How does an antibody grip a helical surface on which greasy and charged side chains lie side by side? Leucines and methionines favor being covered, while aspartates and arginines give up their water at a cost unless they find polar partners. This is the problem posed by our target, a mitochondrial import inner membrane translocase subunit from Drosophilinae. Nothing here rests on measurement; every structure and outcome is predicted.

The target sequence, possibly one domain of the protein: MAHTVDKGEIMDQVKQQIAVANAQELLTQMTTKCFKKCINKPGTSLDASEQKCVSLCMDRFMDSWNLISRTYGQRLQREQSKM

The starting antibody Fv: VH: EVQLVESGGVVVQPGGSLRLSCAASGFTFSMSYMSWVRQAPGKGLEWVSLIRSFSGLTYYADSVKGRFTISRDNSKNSLYLQMSSLRAEDTALYYCASAPFTFDGKYYFVMNVWGKGTTVTVSS VL: DIQMTQSPSSLSASVGDRVTITCQASQVIEFFLNWYQQKPGKAPKLLIYDASILYTGVPSRFSGSGSGTDFTFTISSLQPEDIATYYCQQDYNYIWTFGPGTKVDIK

Predicted complex (target, then binder):
């Protein structure tokens, strides 16, 4: 599977990564963004297609977070090795 | 304390079925990618399967596709491997491995947690 | 599937020697390459992730480099406790694959 996160989305993720203090805050952000993407009209419960959309969205959010963190780690190591 | 404990490995006949279990503790299981990795006697490591955190999407090595099913129950912090149509070449030590999410920024989704393995022997 | 190869398949070296192991991917995997050590009778241990980043608690004599398709793992001064088999593994996609391993012995 190729990494498909675009550059604008990467910059947004870097900002949020700096602001996130713990796993609960990240989970809250993931849930909020994924509900907004997947749920057009809020109701009392999610149907099967809405549940699947949210679950896939949350996985993609974590993939983006992982890519940003690993890419940032490579830049930090590259900068340290130039000393 | 971070821990993975596999169970269910036994001697089974060719063509048989077997279910392996892995109990996790000490980390946020629901945010972790979970994997099975096996090692035949005297051989190298072979990745078997991966299951994603929330969607439950699954991925398999070609050698086990159609015969093995990985699953997870996040409410029980448990990972499973349902094996069917077992062959002699499936004889191996089966490791449960976790690629947990961390917030320290050093190692995200890398298999840094391993169990001790459970032995499956497929023999007549 | 992305195929991983390693060279050599085995080696013997003296204590204090520099040891180099190579790993090659069948396609570009950027830096998404990890190195594991497995001592006889033990579960594998992560040494290096993302090609070059040392995992916490791992001795500094271990290092990794490379990107794209060609990767190198180095032990700067081989120690007796480094007798093990070393594996590379790619996690560029969701079909994770290991290299065949390199057995390192002391002579």
């Amino acid at each position: 599977m190729a990494h498909t996160v675009d550059k604008g989305e990467i910059m947004d993720q870097v900002k949020q990564q700096i602001a996130v203090a713990n796993a609960q805050e990240l989970l809250t952000q993931m849930t909020t963004k994924c509900f907004k993407k997947c749920i057009n009209k809020p109701g009392t419960s999610l149907d099967a297609s809405e549940q699947k959309c949210v679950s896939l969205c949350m996985d993609r959010f974590m993939d983006s977070w992982n890519l940003i963190s690993r890419t940032y780690g490579q830049r930090l190591q590259r900068e340290q090795s130039k000393m | 304390e971070v821990q993975l404990v596999e169970s269910g490995g036994v001697v089974v006949q060719p063509g048989g079925s077997l279910r392996l279990s892995c109990a996790a503790s000490g980390f946020t299981f629901s945010m972790s990618y979970m994997s099975w990795v096996r090692q035949a006697p005297g051989k190298g490591l072979e990745w078997v399967s991966l299951i994603r955190s929330f969607s439950g999407l699954t991925y398999y090595a070609d050698s086990v596709k159609g015969r093995f099913t990985i699953s997870r129950d996040n409410s029980k912090n448990s990972l499973y491997l349902q094996m069917s149509s077992l062959r002699a070449e499936d004889t191996a030590l089966y490791y449960c491995a976790s690629a947990p999410f961390t917030f320290d920024g050093k190692y995200y989704f890398v298999m840094n947690v391993w169990g001790k393995g459970t032995t499956v022997t497929v023999s007549s | 599937d992305i195929q991983m190869t390693q060279s050599p398949s085995s080696l013997s070296a003296s204590v204090g020697d520099r040891v180099t192991i190579t790993c090659q991917a069948s396609q570009v995997i950027e830096f998404f390459l990890n190195w594991y050590q497995q001592k006889p009778g033990k579960a594998p241990k992560l040494l290096i992730y993302d090609a070059s980043i040392l995992y916490t608690g791992v001795p500094s004599r271990f290092s990794g480099s490379g990107s794209g398709t060609d990767f190198t793992f180095t032990i700067s001064s081989l120690q007796p406790e480094d007798i093990a088999t070393y594996y590379c593994q790619q996690d560029y996609n969701y079909i994770w694959t290991f290299g065949p391993g390199t057995k390192v012995d002391i002579k």

Numbering is sequential along each chain, and binder residues are marked VH or VL. Each design makes replacements in the template, the best binder so far.

## Design 1

Is VL Asn93Leu a good idea or a bad one for binding?

Result: A bad idea; predicted binding drops, and the template stays. The CDR-L3 asparagine has no stable contact with the target, and the leucine variant cannot be placed reliably, so contacts do not explain the loss.

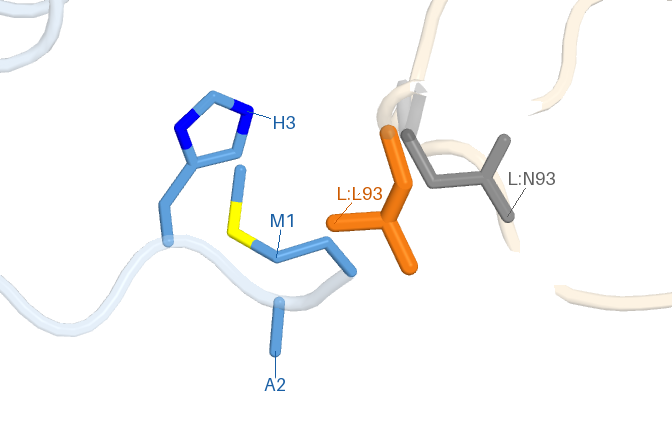
VL Asn93Leu, laid onto the template's pose, with the old side chain gray, the new one orange, and target Met1, Ala2 and His3 blue. Only one of the repeated predictions is pictured each time, with dashes for its possible hydrogen bonds; a bond that most other predictions lack is treated as absent in the text.

## Design 2

How does VL Phe31Leu look for binding?

Result: Poor; modelled binding deteriorates. In CDR-L1, phenylalanine rests against target Arg70 and Gln74, whereas leucine finds no lasting partner, perhaps for lack of reach. Nearby backbone hydrogen bonds to target Gln74 and Gln77 also disappear. The template keeps phenylalanine.

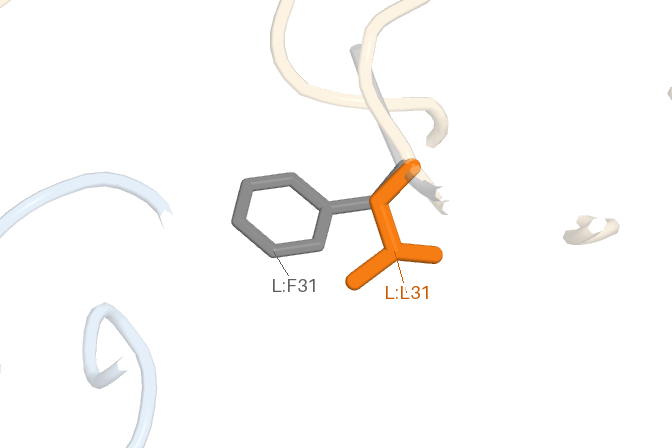
VL Phe31Leu, with the template laid onto the new pose and no target residue close enough to draw.

## Design 3

If VH Thr102Phe were built, would it beat the template at binding?

Result: Most likely yes, by prediction. Threonine in this CDR-H3 position makes no consistent contact, but phenylalanine covers target Ala23, plausibly burying more nonpolar surface. VH Phe109 also shifts from target Met62 to Ser69 and Arg70. This design becomes the template.

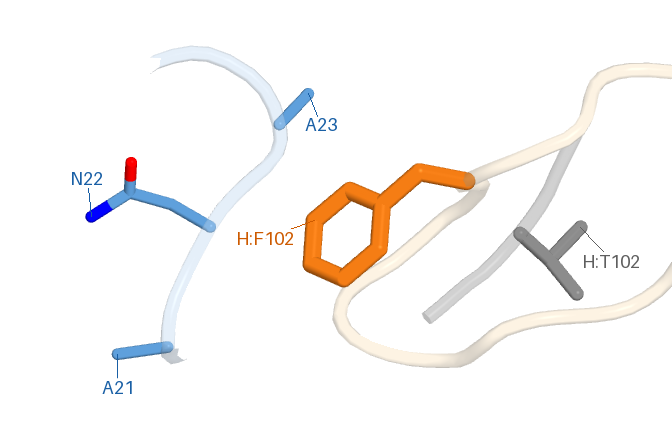
VH Thr102Phe beside target Ala21, Asn22 and Ala23.

## Design 4

VH Met31Trp + Tyr33Ala + Ser55Lys + Tyr107Phe: good idea or bad?

Result: Bad; predicted binding drops sharply, and none is kept. In the template, VH Met31 touches target Leu27, VH Tyr33 and Ser55 hydrogen-bond to target Asp63 and Asp59 respectively, and VH Tyr107 lies against target Leu26 and Trp65. The variant has no dependable pose. Losing the hydroxyls facing the aspartates may hurt, but no single replacement can be blamed.

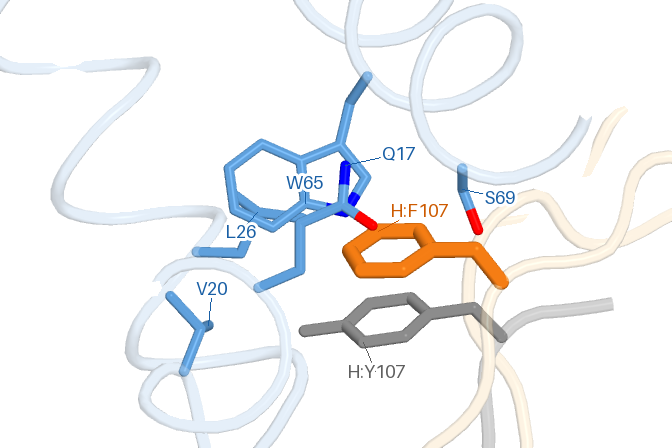
VH Tyr107Phe, laid onto the template's pose, near target Gln17, Val20, Leu26 and Trp65.

## Design 5

How does VH Phe54Gln + Ser55Ala look?

Result: Very poor; computed binding deteriorates greatly, so the template stands. In CDR-H2, the phenylalanine sits against target Met30, Ser55, Met58 and Asp59, while the serine hydrogen-bonds to that aspartate. The replacements make a greasy side chain polar and remove a hydroxyl. Either could matter, and the variant's placement is uncertain.

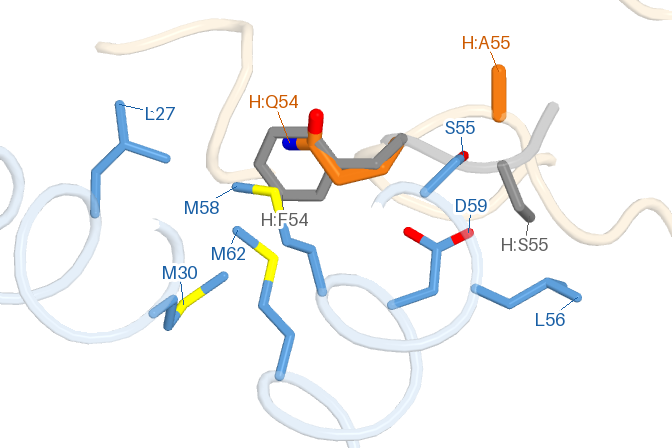
VH Phe54Gln + Ser55Ala among target Met30, Ser55, Met58, Asp59 and Met62.

## Design 6

Would VH Tyr107Phe, built alone, outdo the template?

Result: Probably not; they are predicted to bind about equally. Without its hydroxyl, this CDR-H3 ring retains target Leu26 and Trp65 and adds Gln17 and Val20. Meanwhile VH Phe109 trades target Ser69 and Arg70 for Met62. The hydroxyl seems dispensable, but the template is unchanged.

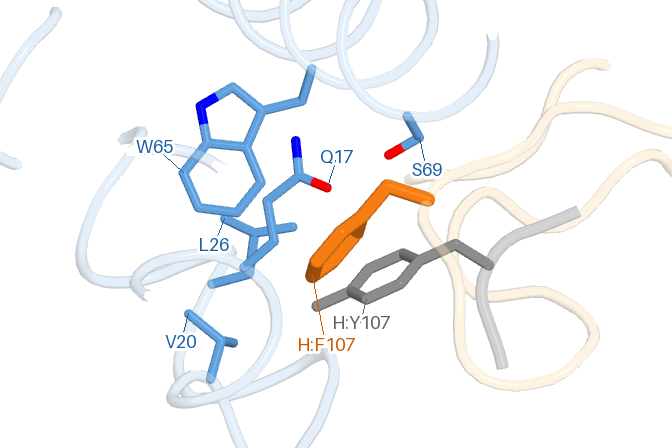
VH Tyr107Phe with target Gln17, Val20, Leu26 and Trp65.

## Design 7

Is VH Thr28Ser + Ser53Gly a good idea or a bad one?

Result: A bad one; expected binding drops, and both are discarded. VH Ser28 only grazes target Ala23, where threonine has no regular contact. In CDR-H2, glycine gives up serine's contact with target Met62 and just brushes Asp59. VH Met31 and Phe109 lose contacts too. A looser loop may contribute, though the replacements are not separated.

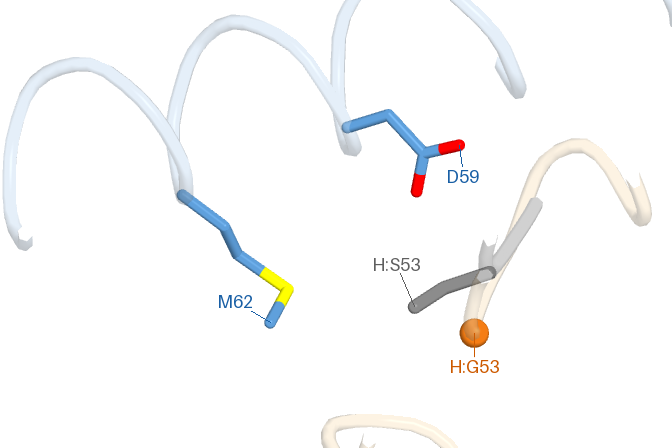
VH Ser53Gly near target Asp59 and Met62.

## Design 8

How does VH Tyr107Phe + Val110Ile look for binding?

Result: Promising; predicted binding improves, and this pair of CDR-H3 replacements enters the template. The ring adds target Gln17, Val20 and Asn22 to Leu26 and Trp65. Isoleucine lightly touches target Arg70, where valine has no stable contact, and VH Tyr108 gains a hydrogen bond to the backbone of target Ser69. Since VH Tyr107Phe alone is neutral, isoleucine appears to matter, by itself or with its partner, perhaps by adjusting the loop.

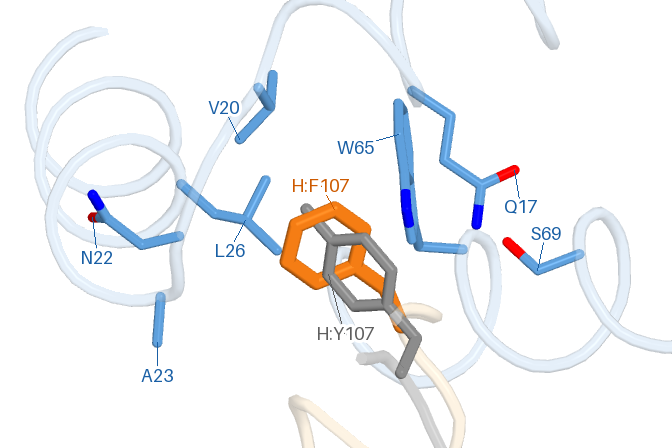
VH Tyr107Phe among target Gln17, Val20, Asn22, Leu26 and Trp65.

## Design 9

Assuming VH Phe54Ile were built, would it beat the template?

Result: Probably not; it is predicted to fall far short and is dropped. Isoleucine meets the same target residues, Ser55, Met58 and Met62, and preserves the backbone hydrogen bond to Asp59. Contacts therefore leave the loss unexplained. A smaller, branched side chain may fill the space less well than a flat ring.

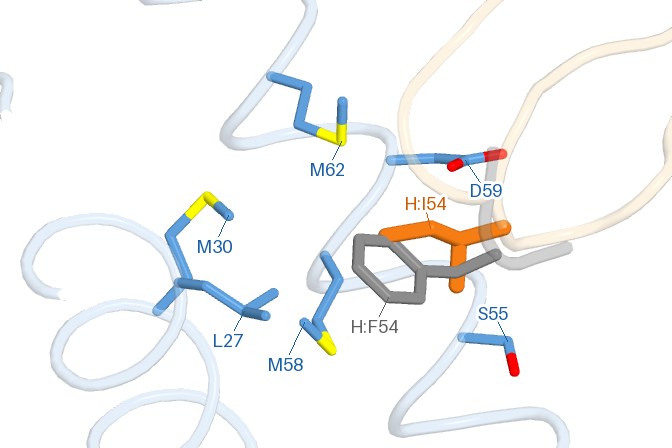
VH Phe54Ile with target Ser55, Met58, Asp59 and Met62.

## Design 10

VH Ser55Gly + VL Phe31Gly: good idea or bad?

Result: Bad; modelled binding falls steeply, leaving the template in place. The glycines remove both the hydroxyl that bonds to target Asp59 and the ring lying along target Arg70, Thr71 and Gln74. No trustworthy pose emerges, possibly because two separate holds weaken together.

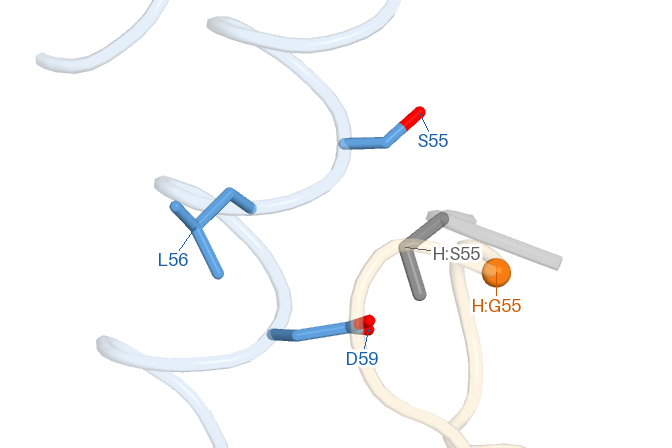
VH Ser55Gly beside target Ser55, Leu56 and Asp59.

## Design 11

How does VH Ser55Asn look?

Result: Very poor; predicted binding deteriorates severely, and serine stays. Serine fits against target Leu56 and hydrogen-bonds to target Asp59 through both backbone and side chain. Asparagine can also donate hydrogen bonds, yet this variant cannot be positioned with confidence. The site seems to require serine's size and geometry as well as its polarity.

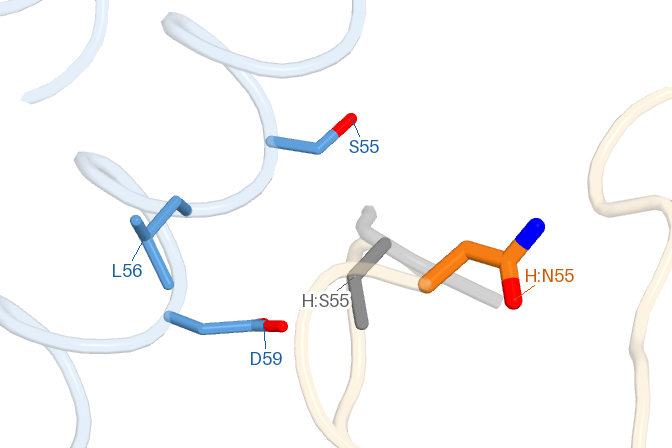
VH Ser55Asn beside target Ser55, Leu56 and Asp59.

## Design 12

Would a binder with VH Ser30Ile + VH Met31Leu + VH Lys106Leu + VL Ile53Arg beat the template?

Result: Most likely, yes; computed binding improves, and all four carry forward. In CDR-H1, VH Ile30 reaches target Leu27, while VH Leu31 keeps methionine's contacts with target Leu27, Met30 and Met62 and adds Ala23 and Leu26. In CDR-H3, VH Leu106 settles against target Ser69 and Tyr72. Neither the old serine nor the lysine has a steady partner.

In CDR-L2, VL Arg53 turns a glancing touch into a hydrogen bond with the backbone of target Gly73. Broader nonpolar coverage is a plausible reason for the gain, but the credit belongs to the group.

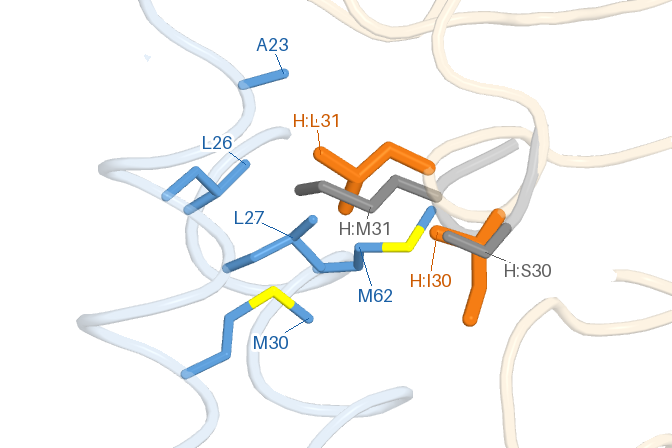
VH Ser30Ile + Met31Leu, with the template laid onto the new pose, near target Ala23, Leu26, Leu27, Met30 and Met62.

## Design 13

Is VH Tyr33Arg + VH Asp104Gly + VH Phe107Tyr + VL Arg53Asn a good idea or a bad one?

Result: A bad one; predicted binding drops, and the template holds. VH Arg33 exchanges tyrosine's hydrogen bond to target Asp63 for a salt bridge but leaves target Met62. VH Gly104 forfeits a salt bridge to target Lys15. VH Tyr107 moves from target Ile18 and Asn22 to Val20 and Leu26, and VL Asn53 loses the bond to target Gly73. The new interactions apparently fail to repay the losses.

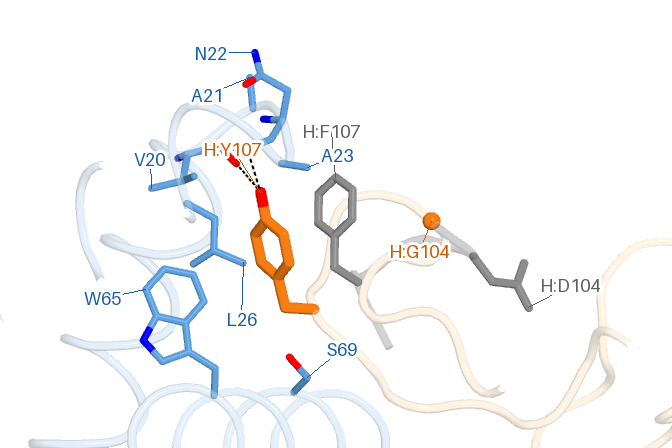
VH Asp104Gly + Phe107Tyr, with the template laid onto the new pose, near target Val20, Asn22, Leu26 and Trp65.

## Design 14

How does VL Phe31Trp look for binding?

Result: Unremarkable, with predicted binding about the same, so phenylalanine remains. Tryptophan keeps target Gln74 and swaps Arg70 for Thr71. Set beside the loss with leucine, this suggests that a broad aromatic face suits this stretch of helix.

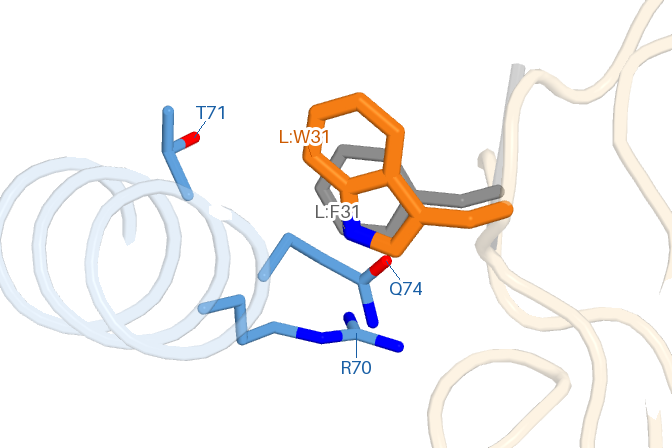
VL Phe31Trp with target Arg70, Thr71 and Gln74.

## Design 15

If VH Thr28Trp + Asp104Gln were built, would it outdo the template?

Result: Probably not; it is expected to fall short and is set aside. Tryptophan in CDR-H1 adds target Gln24 to threonine's contact with Ala23, but neutral glutamine loses the salt bridge to target Lys15, and VH Leu31 slips off target Leu26. Both designs lacking VH Asp104 fare worse, hinting that its charge helps, although it is never replaced alone.

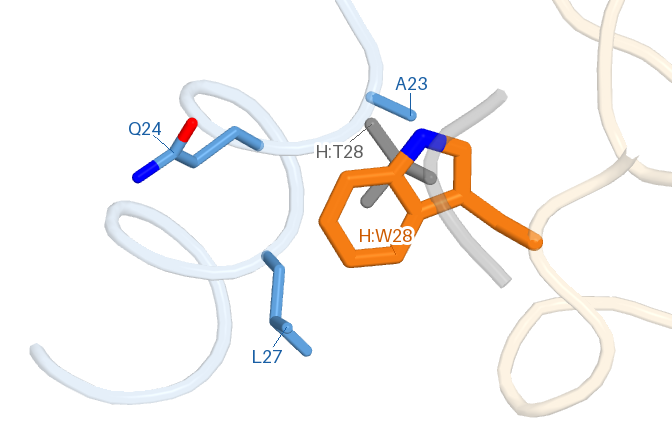
VH Thr28Trp near target Ala23, Gln24 and Leu27.

## Design 16

VL Arg53Asn by itself: good idea or bad?

Result: Neither, really; modelled binding holds steady, and arginine stays. Asparagine hydrogen-bonds to target Gln77 in place of the Gly73 backbone, apparently an even exchange. This suggests that the loss in Design 13 involves its VH replacements.

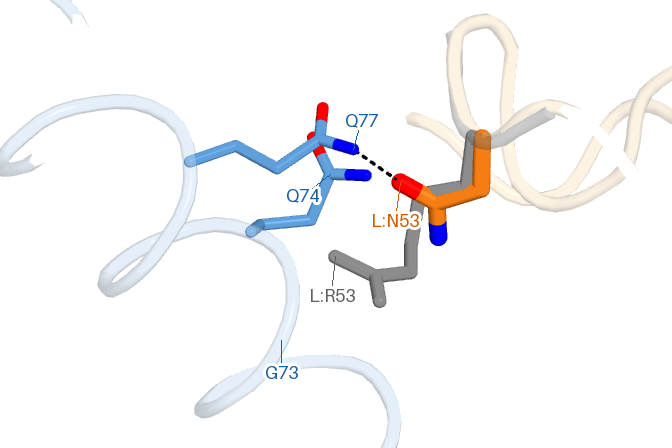
VL Arg53Asn with target Gly73, Gln74 and Gln77.

## Design 17

How does VL Thr56Glu look?

Result: Unremarkable; expected binding is essentially unchanged, and the template keeps threonine. This CDR-L2 residue already touches and hydrogen-bonds to target Lys15, and glutamate forms a salt bridge instead. The cost of shedding water may cancel the attraction, especially as that lysine already pairs with VH Asp104.

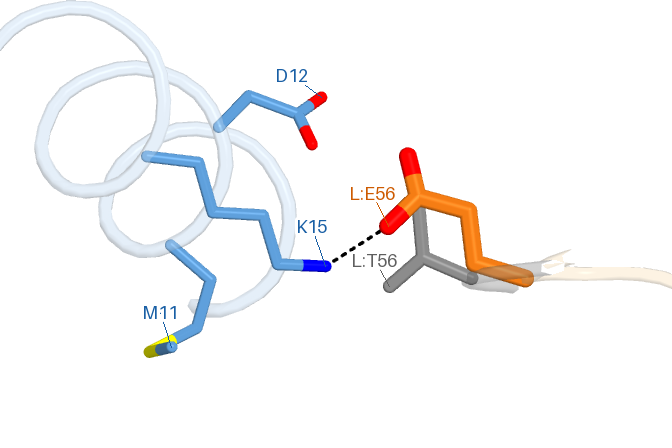
VL Thr56Glu near target Met11, Asp12 and Lys15.

## Design 18

Assuming VH Phe54Leu were built, would it beat the template?

Result: Probably not; predicted binding falls far short, so phenylalanine stays. The ring spans target Leu27, Met30, Ser55, Met58, Asp59 and Met62. Leucine keeps the backbone hydrogen bond to target Asp59 but covers only Met58 and Met62. As with isoleucine, being hydrophobic seems insufficient without the ring's size and shape.

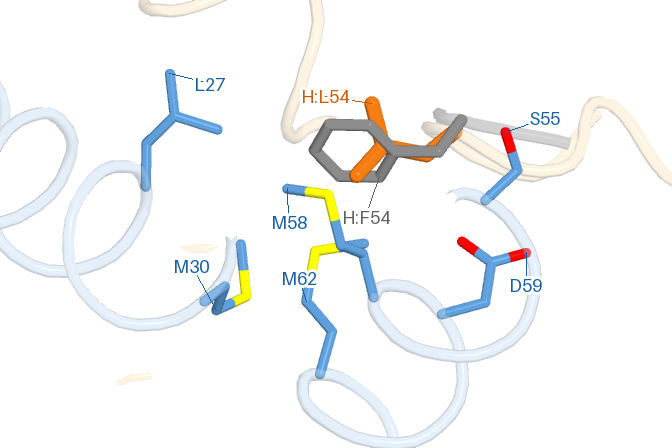
VH Phe54Leu among target Leu27, Met30, Ser55, Met58, Asp59 and Met62.

## What this target wants

Design 12 is the best overall and is predicted to bind far better than the start, with a confidently modelled interface. It carries VH Ser30Ile + Met31Leu + Thr102Phe + Lys106Leu + Tyr107Phe + Val110Ile, together with VL Ile53Arg.

Its sequence: VH: EVQLVESGGVVVQPGGSLRLSCAASGFTFILSYMSWVRQAPGKGLEWVSLIRSFSGLTYYADSVKGRFTISRDNSKNSLYLQMSSLRAEDTALYYCASAPFFFDGLFYFIMNVWGKGTTVTVSS VL: DIQMTQSPSSLSASVGDRVTITCQASQVIEFFLNWYQQKPGKAPKLLIYDASRLYTGVPSRFSGSGSGTDFTFTISSLQPEDIATYYCQQDYNYIWTFGPGTKVDIK

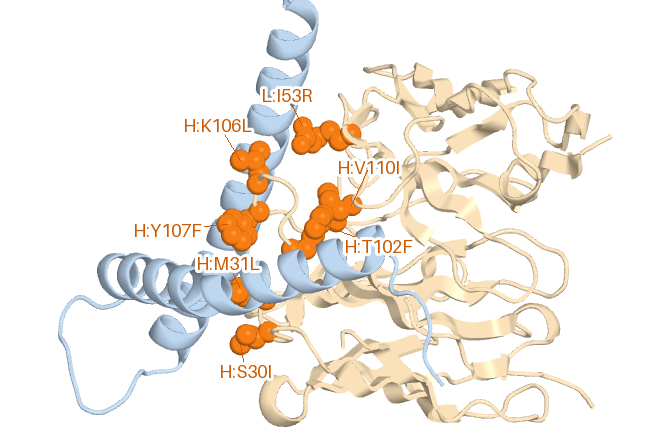
The whole final complex, with the target pale blue, the binder pale orange, and side chains that differ from the start as orange spheres.

The predictions favor a precise CDR-H2: phenylalanine at VH 54 over the target's methionine-rich patch, and serine at VH 55 bonded to target Asp59. They also favor an aromatic ring at VL 31 beside target Gln74.

Around these anchors, predicted gains come mostly with added hydrophobic side chains in CDR-H1 and CDR-H3. VH Ile30 and Leu31 cover the region of target Leu27, while VH Leu106 and Phe107 meet target Tyr72 and Trp65 respectively. Only VH Thr102Phe improves the prediction as a lone replacement, and its direct contact does not persist in the final model.

The favored design also gives the target's charges partners: VH Tyr33, VH Arg52 and VL Tyr94 for target Asp63, VL Asp50 and Asp91 for target Arg70, and VH Asp104 for target Lys15. None of these is tested alone. VL 53 and VL 56 each tolerate the polar alternative tried.

The predictions argue against aliphatic substitutes for the rings at VH 54 and VL 31, any tried replacement of VH Ser55, and leucine at VL 93. Combinations that trim contacting side chains to glycine or alanine also fare poorly.